Student: A tyrosine stands out from a helix of the target, a RelE/ParE family toxin from Planktothrix, and a 63-residue minibinder is modelled around it.

The target sequence is: MRKINYYKTASGNDPVKKFIDSLSPKQQDKIFYVFGIIEDDEVVSGKFLKPLINNLWEIKVGNNGFRFIYFLEPNNLMILTNGFAKKTGETPLPEIKLAKKRRQDYLNRKELK

The starting binder is: SRFSLYQEMSREEKRQYIRMLRRELRALRRRLRAAGGEGSEEEIEFVEDFAEDFAELEAARAA

Tutor: That is the target's Tyr33, next to Phe32, with charged Asp29 and Lys30 about a turn away. Every structure and outcome here is computed rather than measured. Each variant is built on, and compared with, the best design so far, the incumbent.

Student: Does F54S damage the interface?

Tutor: No, binding likely holds. Phe54, on the binder's third helix, rests against the target's Tyr33, and serine hydrogen-bonds to it instead. One contact may offset the other. The starting design remains the incumbent.

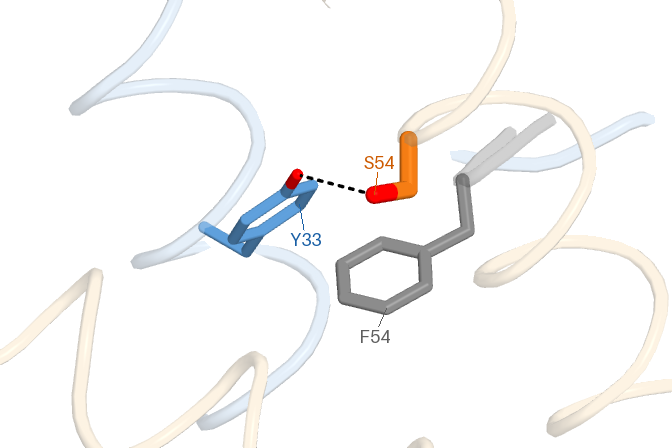
F54S beside the target's Tyr33, with the old side chain gray, the new one orange and target residues blue. The close-ups each come from a single predicted structure, whose polar contacts are dashed; the text counts only contacts that most of the models share.

Student: Do Y6F and R15K together do anything to binding?

Tutor: Not really, the prediction is neutral, so neither is kept. In the binder's first helix, position 6 loses its hydrogen bond to the target's Gly36 backbone, but still meets Phe32 and adds Phe35. In its second helix, Lys15 preserves arginine's salt bridge to the target's Asp40.

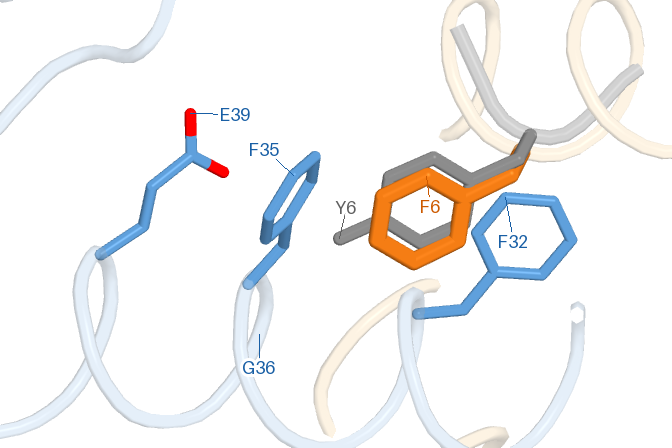
Y6F with the target's Phe32, Phe35, Gly36 and Glu39.

Student: What would you anticipate from L21M?

Tutor: A predicted improvement, making this the incumbent. Both side chains reach from the second helix to the target's Asp29 and Tyr33. Flexible methionine may let the helices settle differently: the binder's Glu45 gains a salt bridge to the target's Lys30, and its Asp49 meets Gly62.

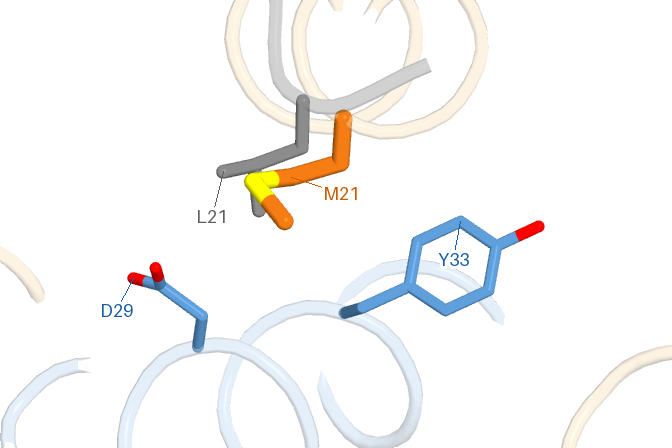
L21M with the target's Asp29 and Tyr33.

Student: Would you expect F46Y to loosen the binder's hold?

Tutor: Yes, it loosens in the model, and the change is dropped. This third-helix ring shifts from the target's Lys30 to Lys26. The binder also loses Glu45's salt bridge and Phe50's contact with the target's Val34, which may explain the decline.

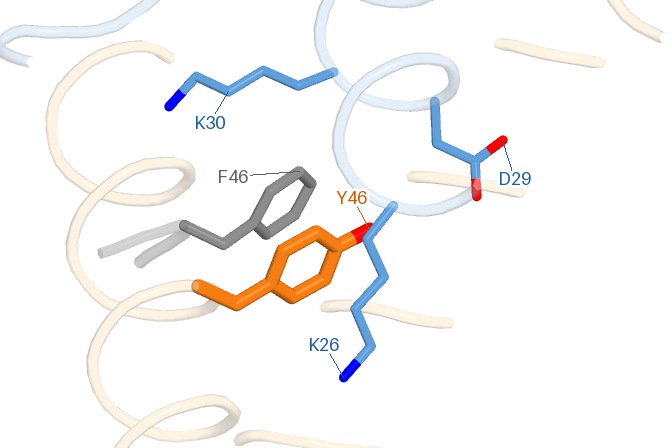
F46Y with the target's Lys26, Asp29 and Lys30.

Student: Does R22Y harm the interface?

Tutor: Yes, binding likely suffers, so arginine stays. The binder's Arg22 lies along the target's Tyr33 and hydrogen-bonds to it, whereas tyrosine only grazes it. A rigid ring apparently cannot reproduce arginine's flexible reach.

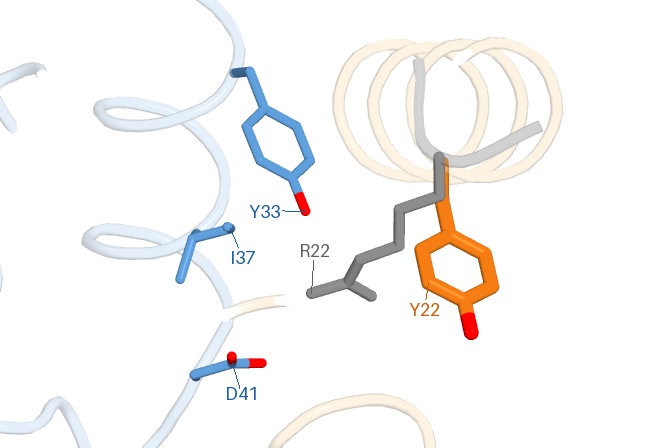
R22Y with the target's Tyr33, Ile37 and Asp41.

Student: Does pairing S4L with E52N affect binding?

Tutor: Yes, it greatly weakens predicted binding, and both are discarded. Binder positions 4 and 52 originally just brush the target's Lys17 and Lys47, respectively. Leu4 now leans on Lys17, while Asn52 has no lasting partner. The binder's Arg2 also loses hydrogen bonds to the target's Pro25 backbone and Gln28. Neither change can be blamed alone.

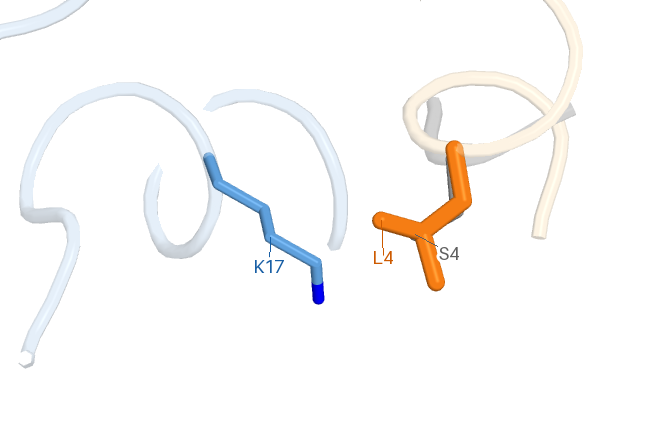
S4L beside the target's Lys17.

Student: What outcome would you anticipate for L57F?

Tutor: A predicted decline, so leucine stays. Late in the binder's third helix, Leu57 skims the target's Tyr33, while phenylalanine reaches Ile37, Asp41 and Phe48. Those contacts don't explain the result, though the binder's Glu45 loses its salt bridge to the target's Lys30.

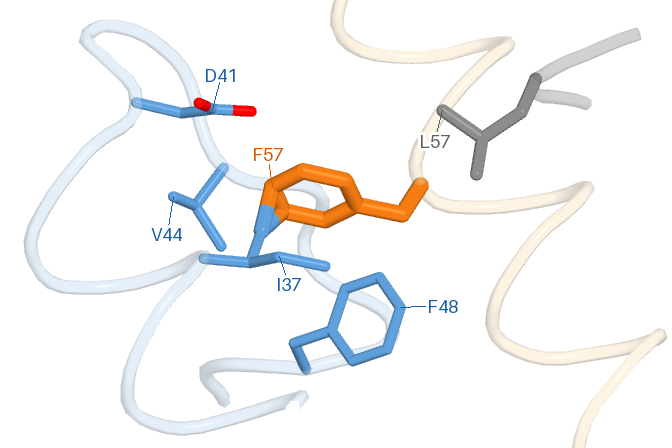
L57F with the target's Ile37, Asp41, Val44 and Phe48, the old binder overlaid on the new pose.

Student: Would Y6K loosen the hold?

Tutor: Yes, predicted binding falls sharply, and the incumbent stands. The binder's Tyr6 covers the target's Phe32 and hydrogen-bonds to the backbone there and at Gly36. Lysine yields no reliable placement of the binder. Since phenylalanine was tolerated earlier, losing the ring or adding charge probably matters more than losing the hydroxyl.

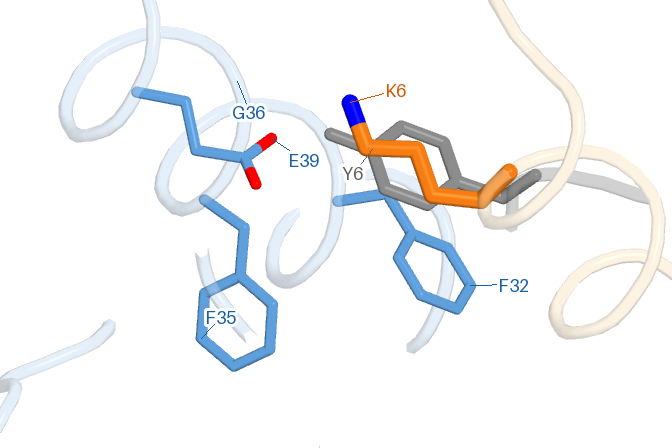
Y6K with the target's Phe32, Phe35, Gly36 and Glu39.

Student: Is M21N damaging to the interface?

Tutor: Yes, binding likely suffers badly, so methionine remains. The binder's Met21 sits against the target's Asp29 and Tyr33; with asparagine, the complex is too uncertain to read contacts from. A short polar amide presumably cannot fill a space that suits leucine or methionine.

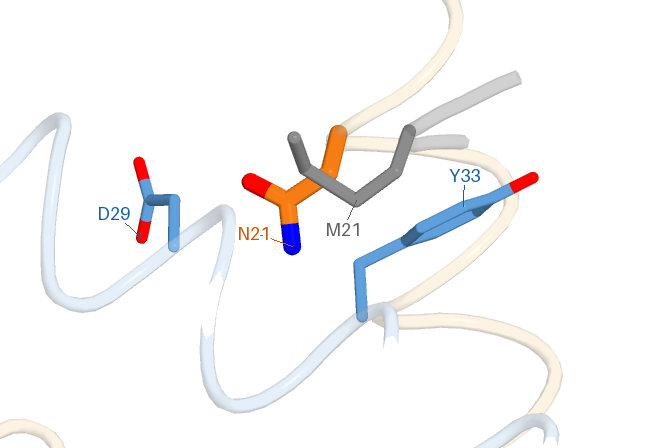
M21N with the target's Asp29 and Tyr33.

Student: Does D53N make any difference?

Tutor: Yes, it weakens predicted binding and is set aside. Asp53, on the binder's third helix, lies against the target's Lys47 and Phe48, and asparagine largely withdraws from both. Across the interface, the binder's Arg2 loses its hydrogen bonds to the target's Pro25 and Gln28.

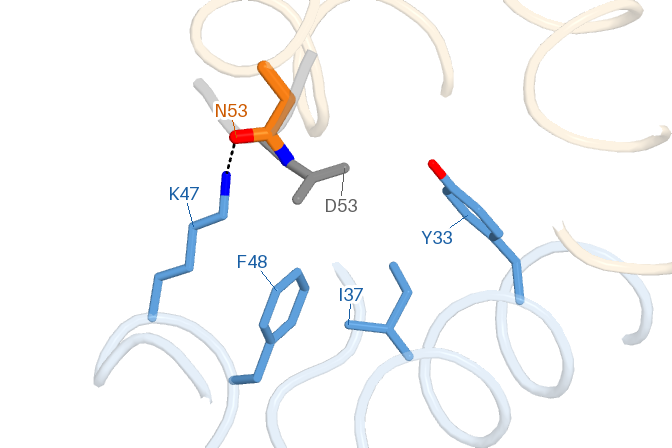
D53N with the target's Tyr33, Ile37, Lys47 and Phe48.

Student: And what would you anticipate with D53Q?

Tutor: Essentially no change in predicted binding, so aspartate stays. Glutamine keeps contact with the target's Lys47 and Phe48 and hydrogen-bonds to the backbone of Lys47, Lys60 and Gly62, although the binder's Arg22 and Glu45 lose polar contacts. Negative charge thus seems dispensable if the side chain is long enough to engage this loop.

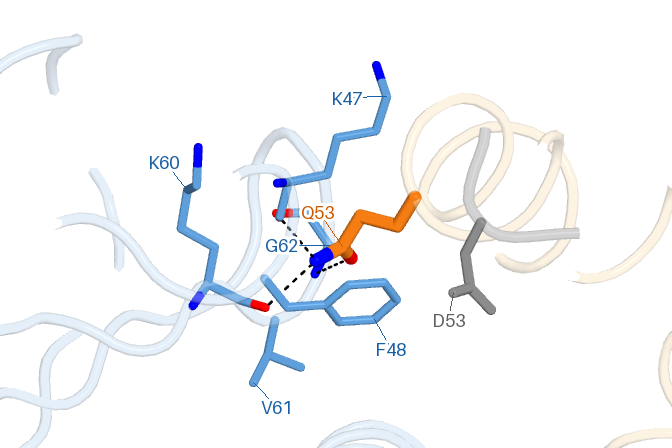
D53Q with the target's Lys47, Phe48, Lys60, Val61 and Gly62, the old binder overlaid on the new pose.

Student: Would you expect F50L to slacken the grip?

Tutor: Yes, by a large margin in the prediction, and it is rejected. Phe50, in the middle of the binder's third helix, spans the target's Lys30, Tyr33 and Val34. Leucine retains only Tyr33, suggesting that this surface needs a broader side chain.

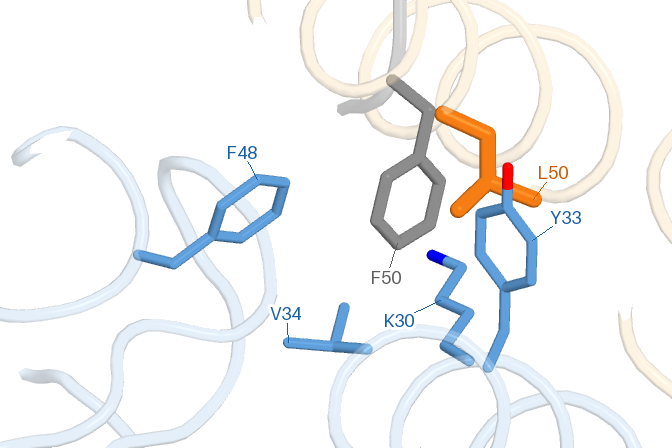
F50L with the target's Lys30, Tyr33, Val34 and Phe48.

Student: Does F54M damage the interface?

Tutor: No, it likely benefits binding greatly, and this variant becomes the incumbent. The binder's Phe54 has lacked a consistent partner since L21M, whereas methionine settles against the target's Tyr33. Its flexible, nonpolar chain may fit better than a stiff ring or a small serine. The binder's Asp53 also gains a hydrogen bond to the target's Gly62 backbone, though its Met21 and Arg22 no longer press against Tyr33.

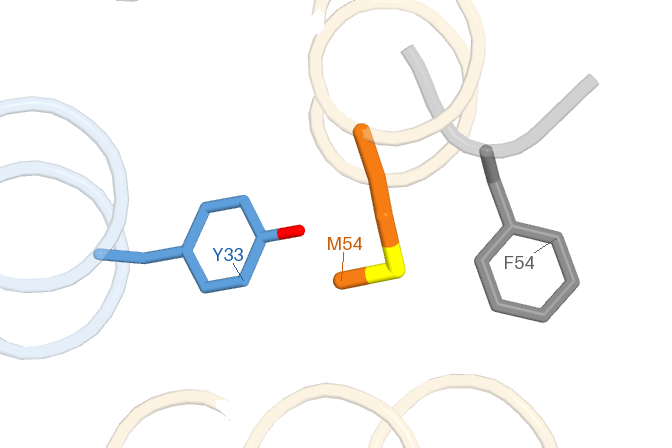
F54M beside the target's Tyr33, the old binder overlaid on the new pose.

Student: Does F50Y do anything to binding?

Tutor: Yes, it weakens it severely in the model, so phenylalanine stays. The binder's Phe50 now touches the target's Asp29, Lys30 and Tyr33. Tyrosine loses Asp29, and the binder's Leu57 leaves the target's Val34. The hydroxyl finds no hydrogen bond to the target, so it may add bulk and polarity without compensation.

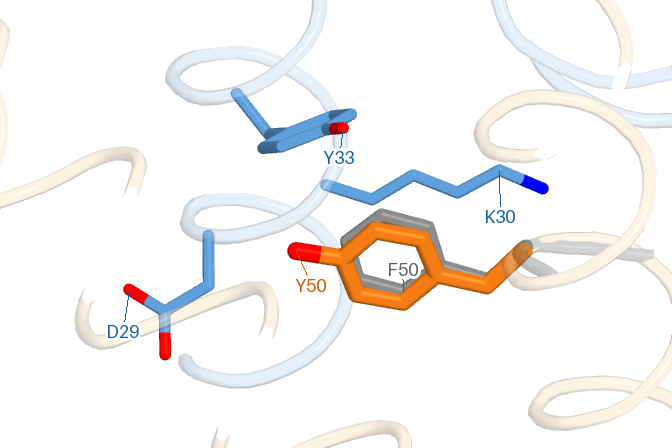
F50Y with the target's Asp29, Lys30 and Tyr33.

Student: What would you anticipate from Y6F and F46Y together?

Tutor: A predicted improvement, and both enter the incumbent. The binder's Phe6 stays on the target's Phe32 without tyrosine's backbone hydrogen bonds. Its Tyr46 keeps the target's Lys26 and Lys30, gives up Gln27 and hydrogen-bonds to the Lys26 backbone. Neither change earns the credit separately. F46Y alone fared worse before Met54 arrived, so context appears to matter.

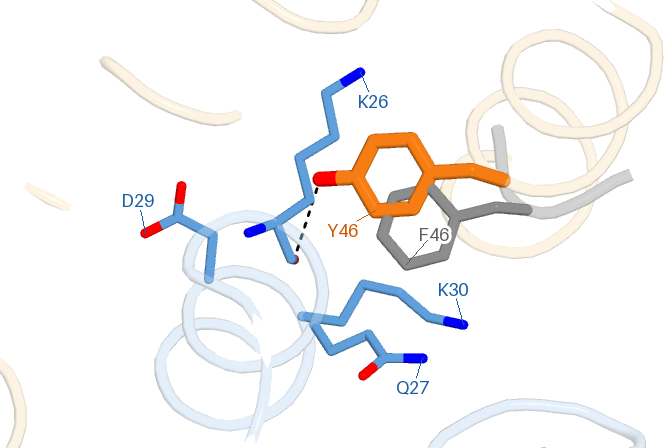
F46Y with the target's Lys26, Gln27, Asp29 and Lys30.

Student: Would M21L with V47A loosen the hold?

Tutor: No, the predicted hold is about the same, and neither is adopted. The binder's Leu21 touches the target's Asp29, as methionine does, and adds Tyr33. Binder position 47 has no regular target contact with either side chain. Methionine's earlier advantage may depend on its surroundings, though the paired change clouds that comparison.

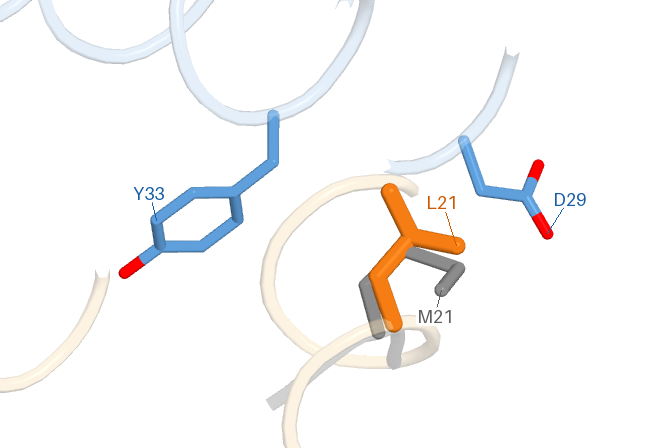
M21L with the target's Asp29 and Tyr33.

Student: Which design is best overall?

Tutor: The one carrying Y6F, L21M, F46Y and F54M. It is predicted to bind far better than the start, with a confidently modelled interface.

Its sequence is: SRFSLFQEMSREEKRQYIRMMRRELRALRRRLRAAGGEGSEEEIEYVEDFAEDMAELEAARAA

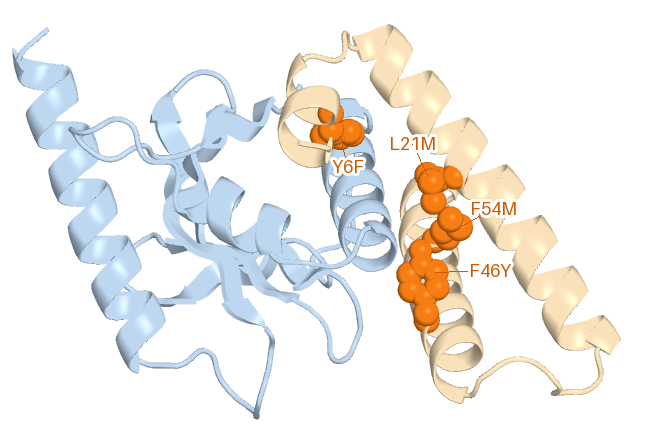
The final complex, with the target pale blue, the binder pale orange and changed side chains as orange spheres.

Student: So what does this target want from a binder?

Tutor: The predictions favor nonpolar cover around the target's Tyr33, supplied by the binder's Ile18, Phe50, Met54 and Leu57, with Arg22 hydrogen-bonding to it. They also favor an aromatic ring at binder position 6 against the target's Phe32, and methionine or leucine at 21 against its Asp29. Binder position 53 suits aspartate or glutamine beside the target's Phe48, while tyrosine at 46 is favored only alongside Phe6 and Met54.

Around this core, the modelled binder pairs Arg2, Lys14, Arg15 and Arg61 with the target's Asp29, Glu39, Asp40 and Asp41, respectively, and its acidic third helix meets the target's lysines, though most of these pairings go untested.

In the binder, the predictions argue most strongly against lysine at 6, asparagine at 21, leucine or tyrosine at 50, and S4L combined with E52N. They also disfavor tyrosine at 22, asparagine at 53 and phenylalanine at 57, where a bigger side chain adds contacts yet fares worse.